The starting design was a nanobody that sat against a glutaredoxin from Actinomycetota, touching it with all three CDR loops and part of its framework. Every structure here was computed, and every effect on binding is a prediction from the modelled interface, not a measurement.

Target: MLDPDRYDQQAIEIVFVTSPRCHFCRDASELLEDLGDPYALNVREVALESVEGVAIASRFRVPFPPVLLIDGNYFGHGRISRRKLTKALDAIVGAEVAK

Starting nanobody, numbered sequentially along the chain: QVQLVESGGGSVQAGGSLRLSCAASGRTFSIYDMAWFRQAPGKERENVAVINVRDGSAYYAESVKGRFTISRDNAKNTVYLQMNSLKPEDTAVYYCAADVYYDDGDDDDDNLAYWGQGTQVTVSS

The binder's D33, A35, A97, D99 and A113 gathered around the target's F64, with framework F37 against the neighboring P63. Binder Y32 and Y59 lay against target F24 and R21, respectively, while the acidic CDR3 reached toward the target's R83 and K84.

The first variant paired N52->H in CDR2 with D107->E in CDR3, and was predicted to underperform the starting design, our initial reference. N52 had hydrogen-bonded to target H23, and D107 had formed a salt bridge with target R83. The variant could not be placed reliably, so neither mutation could be singled out.

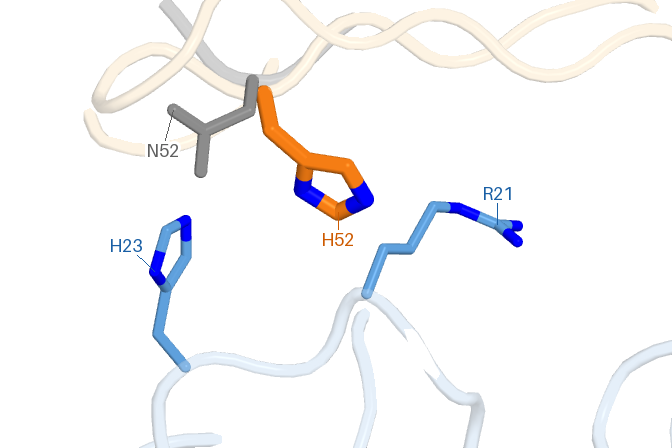
N52->H overlaid on the earlier pose near target R21 and H23, with the old side chain gray, the new one orange and target residues blue. These views use one predicted model apiece and draw its polar contacts as dashes; the text counts only contacts that most of the models share.

For A98->Q with D99->Y, both in CDR3, the computed call was unfavorable. A98 had only grazed target F64, whereas D99 lay against it and hydrogen-bonded to target H77. The new pose was uncertain, but two larger side chains may have crowded this spot.

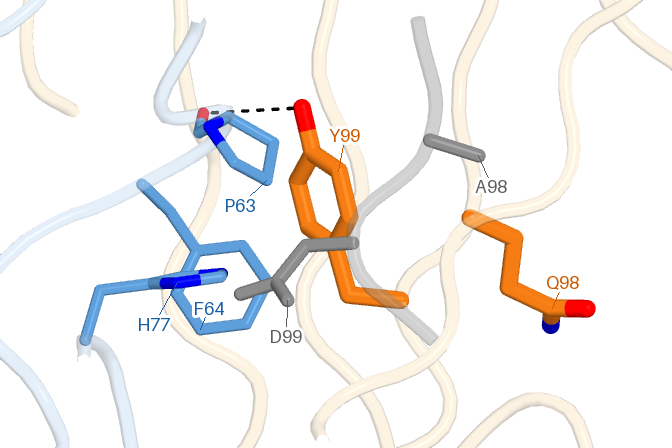
D99->Y and A98->Q with target P63, F64 and H77.

Given Y59->N and D107->N, the model expected diminished binding. These removed a CDR2 ring from target R21 and E49, and the charge that had paired with target R83. Either loss could have mattered, and no dependable pose emerged.

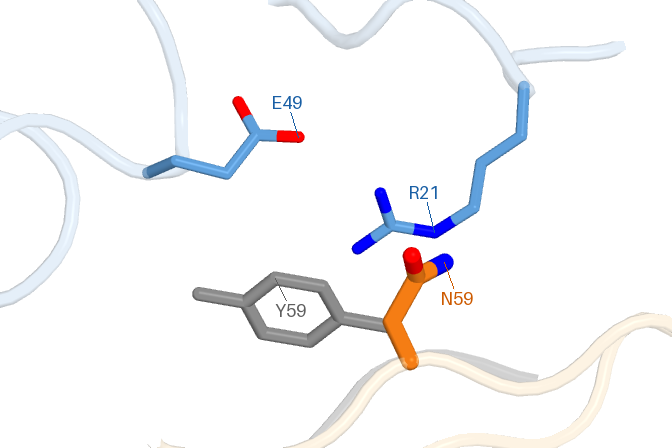
Y59->N overlaid on the earlier pose beside target R21 and E49.

Against the reference, the CDR3 variant with Y101->W and L112->A was predicted to bind more weakly. Y101 had rested against target R79, and L112 had brushed target H77. Where their replacements sat remained unclear.

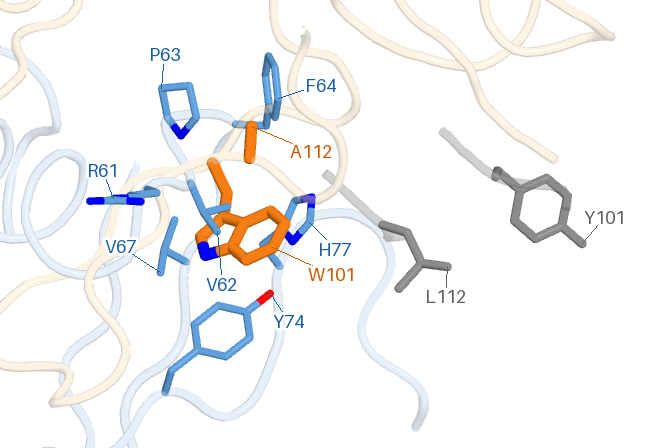
Y101->W and L112->A overlaid on the earlier pose, with target residues including F64, Y74 and H77.

With D55->Y in CDR2, predicted affinity stayed about where it was. Neither side chain held a steady contact with the target, which may explain the indifference, although binder N52 lost its hydrogen bond to target H23. The starting design remained the reference.

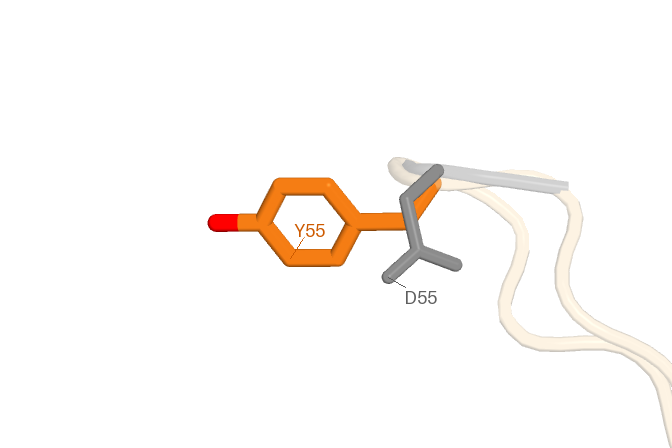
D55->Y with the old binder overlaid on the new pose and no target residue near enough to draw.

The complex carrying D33->Y in CDR1 and D99->E in CDR3 was computed to hold less tightly. Both aspartates had touched target F64. Glutamate keeps the charge but reaches farther, which might have spoiled D99's bond to target H77, though the pose was too uncertain to tell.

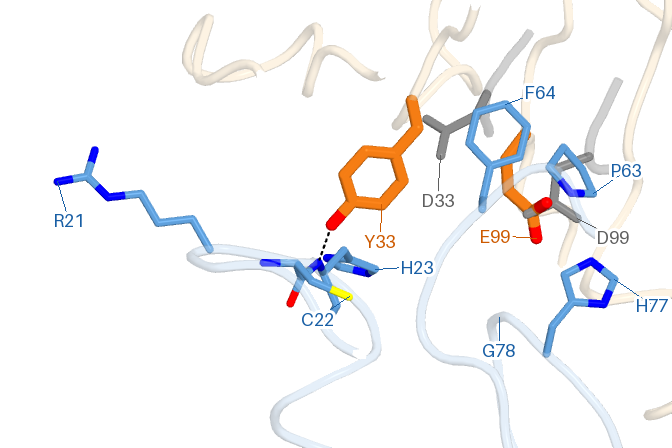
D33->Y and D99->E among target residues including H23, F64 and H77.

S57->D in CDR2 with N111->G in CDR3 outperformed the reference in the prediction. S57 had made no steady contact, but aspartate formed a salt bridge with target R21. N111 had leaned on target H77, and glycine hydrogen-bonded to it through the backbone, perhaps because a residue without a side chain could approach more closely.

Binder Y101 also gained contact with target F24 and a hydrogen bond to the backbone of R79, and binder D103 paired with that arginine, while N52's bond to target H23 disappeared. The two mutations shared the credit, and this became the reference.

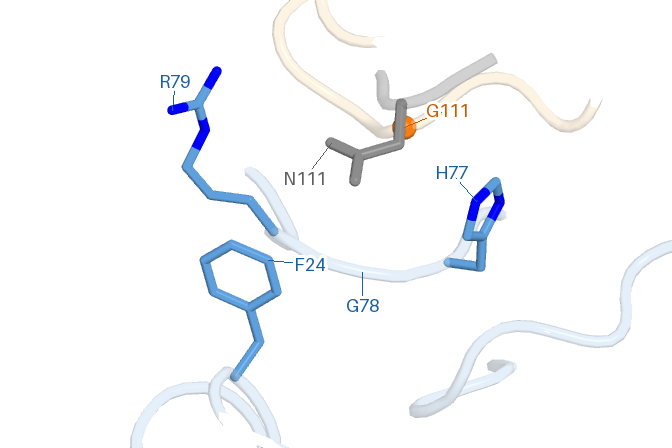
N111->G with target F24, H77, G78 and R79.

The computed verdict on D33->I with D99->I was strongly unfavorable. Hydrophobic side chains might seem natural around target F64, but isoleucine cannot supply the hydrogen bond D99 made to target H77. That was only a possible cause, since the variant had no trustworthy pose.

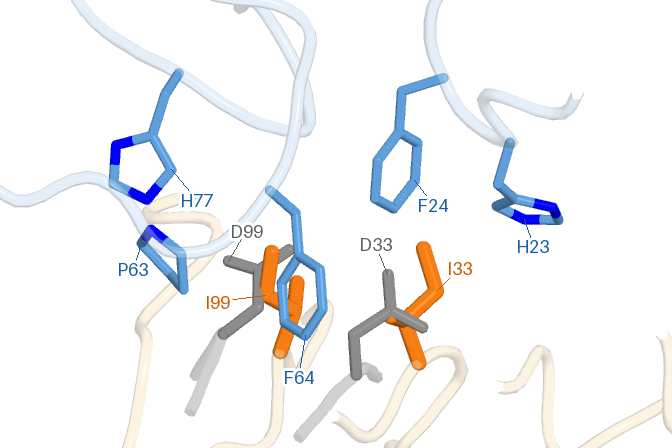
D99->I and D33->I with target residues including F24, F64 and H77.

Given Y59->F and Y101->N, expected binding was greatly diminished. The first removed just a hydroxyl from the ring beside target R21, while the second removed the whole ring touching target F24 and R79. The latter looked more disruptive, but with both changed and the pose unresolved, that remained a guess.

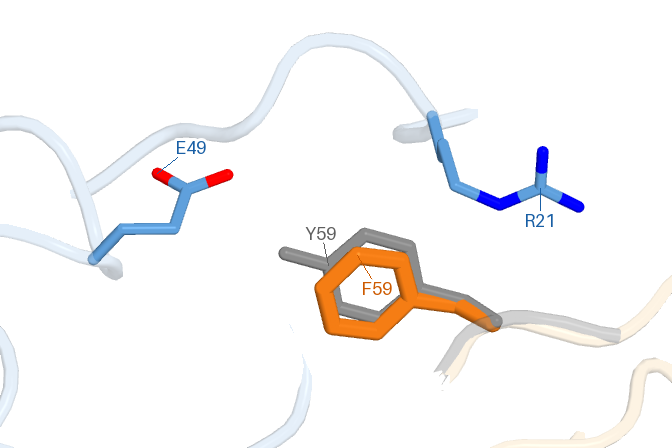
Y59->F overlaid on the earlier pose near target R21 and E49.

Next came Y101->W with G111->L, a weaker binder by prediction. Tryptophan kept none of the tyrosine's steady contacts. Leucine only skimmed target F24 and H77 through R79, without glycine's backbone bonds. Binder D108 picked up target K84, but D103 lost its salt bridge to R79, suggesting that the added bulk had displaced the loop.

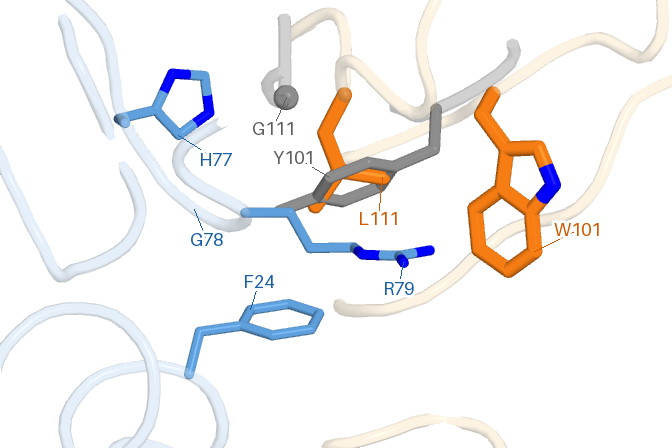
G111->L and Y101->W with target F24, H77, G78 and R79.

With D33->Y and D110->E, predicted affinity rose. Tyrosine kept the contact with target F64, extended it to P65 and hydrogen-bonded to S19, a good use of a ring tipped with a hydroxyl. In CDR3, D110 had bonded to target K84 and the S81 backbone, whereas glutamate made only glancing contacts along Y74 to H77 and with R79.

The framework engaged more, with binder F37 reaching target R61 and N47 reaching S58 and P63. Binder A97 left target F64, and the bonds from Y101 and D103 to target R79 were lost. The contacts pointed to Y33 as the likelier contributor, though it was never tested alone. Both mutations entered the reference.

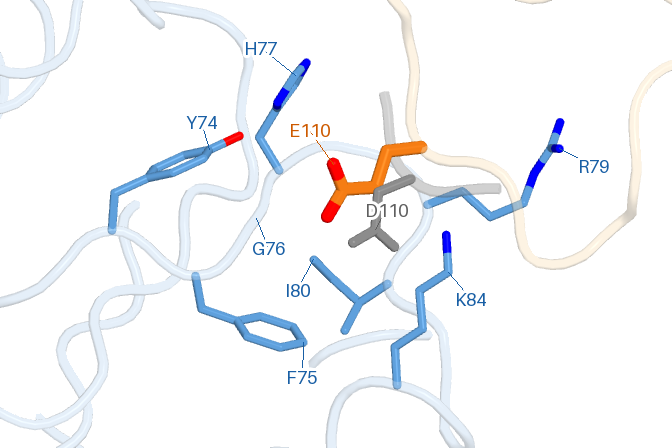
D110->E with target residues including Y74, H77, R79 and K84.

The complex with D106->S and G111->A, both in CDR3, was modelled as less tight. Serine gave up D106's faint contact with target R79. Alanine pressed against target H77, which G111 by now only grazed, and binder D108 lost a hydrogen bond to target S81. Even a methyl group may have disturbed the loop, though the lost charge could also have been responsible.

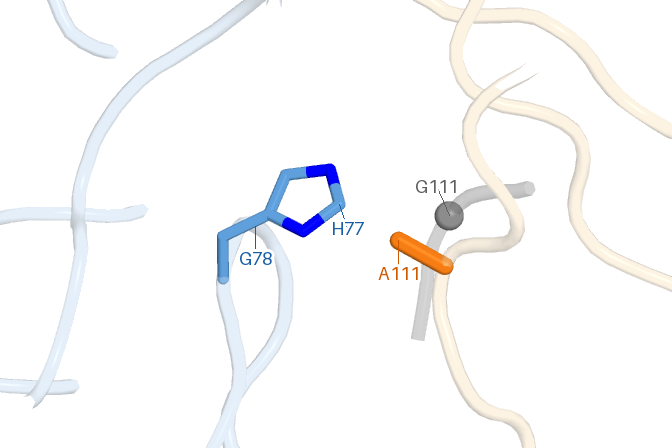
G111->A beside target H77 and G78.

Y32->H in CDR1 with E110->L in CDR3 was predicted to underperform. Histidine still touched target H23 and F24, as tyrosine had, while leucine kept only light contacts with target H77 and R79. The smaller ring or the missing negative charge near an arginine might have been the cost.

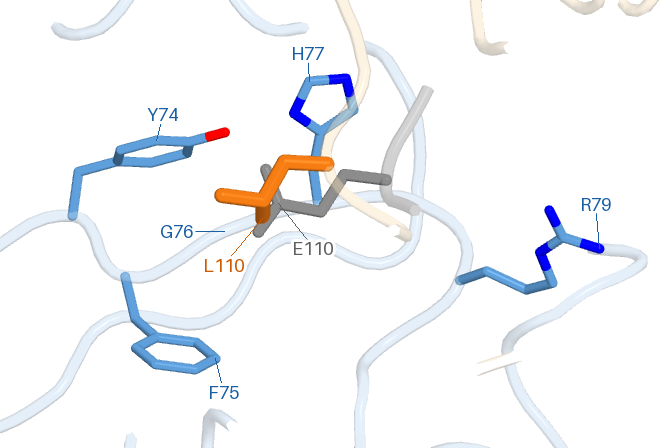
E110->L with target Y74 through H77 and R79.

For D107->G alone, the computed call was unfavorable. Both residues merely brushed target R79, so the contacts did not explain it. Lost long-range attraction or a floppier CDR3 were possibilities.

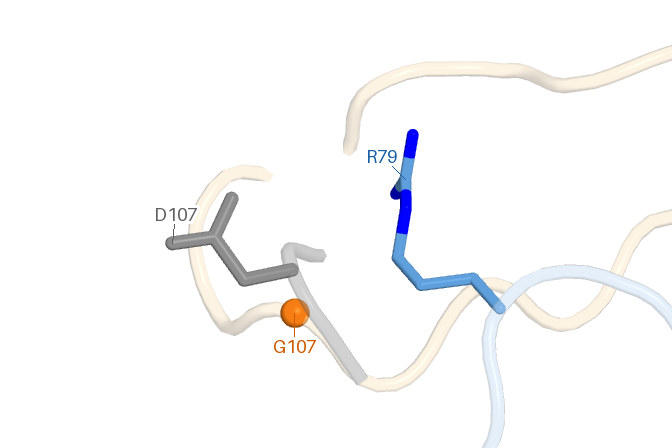
D107->G near target R79.

Given V50->Y in CDR2, the model expected reduced binding. Valine had rested against target P63, while tyrosine reached L48 and P65 and hydrogen-bonded to S19. Binder Y33, Y101 and G111 gained bonds to the target's backbone, but Y33 lost S19, N47 lost its bond to target S58, and D55 lost a salt bridge it had acquired with target R21. The large ring seemed to compete with Y33 and unsettle its neighbors.

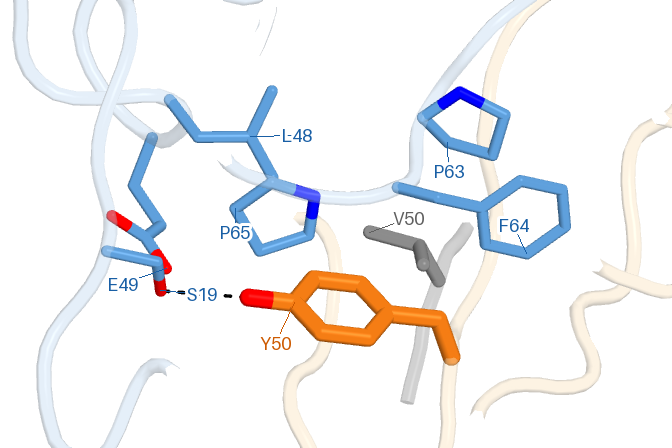
V50->Y with target residues including S19, L48, P63 and P65.

Then D55->Y was tried on the current reference, and the variant was predicted to bind more tightly. Tyrosine replaced the salt bridge to target R21 by lying against that residue, and aromatic rings pair well with arginine. Binder N52 gained a hydrogen bond to R21's backbone, and framework E44 formed a salt bridge with target R61. The same mutation had been neutral when position 55 was out of contact, so earlier changes had probably brought it within reach. This became the reference.

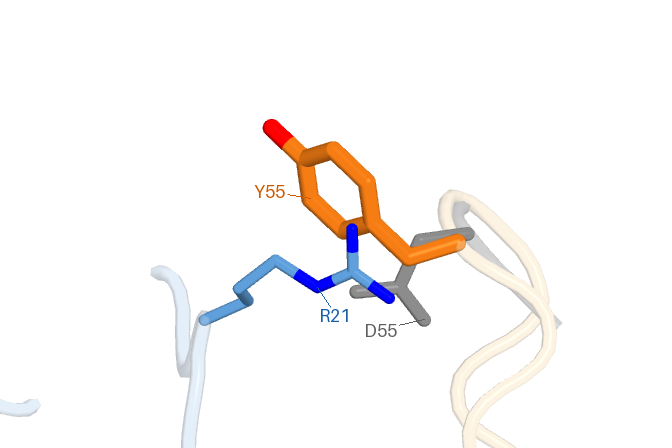
D55->Y beside target R21.

With Y55->L, predicted affinity was essentially unchanged. Leucine also lay against target R21, suggesting that nonpolar surface mattered more here than aromaticity. Binder Y59 gained target P20, while Y32's hydrogen bond to target H23 and the new bonds from E44 and N52 were lost. Tyrosine was retained.

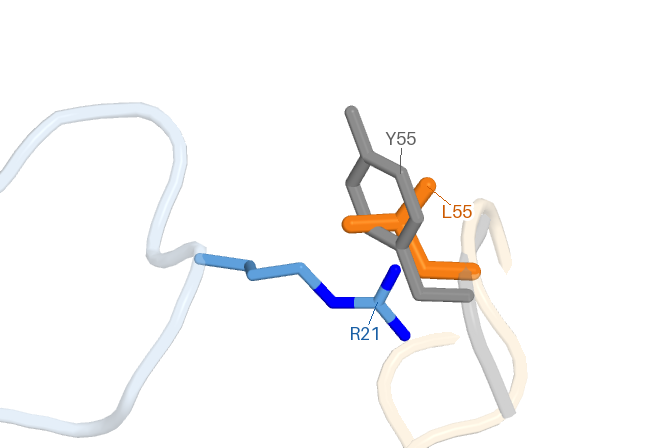
Y55->L beside target R21.

The best design overall carried D33->Y, D55->Y, S57->D, D110->E and N111->G. It was predicted to bind far better than the start, with moderate confidence in its interface.

Final nanobody: QVQLVESGGGSVQAGGSLRLSCAASGRTFSIYYMAWFRQAPGKERENVAVINVRYGDAYYAESVKGRFTISRDNAKNTVYLQMNSLKPEDTAVYYCAADVYYDDGDDDDEGLAYWGQGTQVTVSS

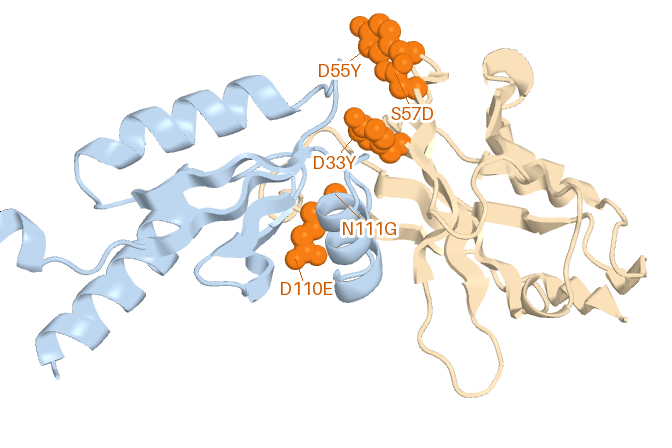
The final complex, with the target pale blue, the binder pale orange and side chains that differ from the start as orange spheres.

For this target, the predictions favor covering the P63 to P65 loop with binder Y33, A35, F37 and a compact V50, with Y33 also bonding to target S19. At target R21, they favor aspartate at binder position 57 and tyrosine or leucine at 55 once it can reach. Binder Y32 and Y101 cover target F24, Y59 lies by L48 and E49, and framework E44 and W115 meet R61.

Around target H77 and R79, the predictions favor retaining binder D99, Y101 and G111, although every losing replacement of these came with a second mutation. The clearest things to avoid are tyrosine at binder position 50 and glycine at 107, each of which lowered predicted binding on its own.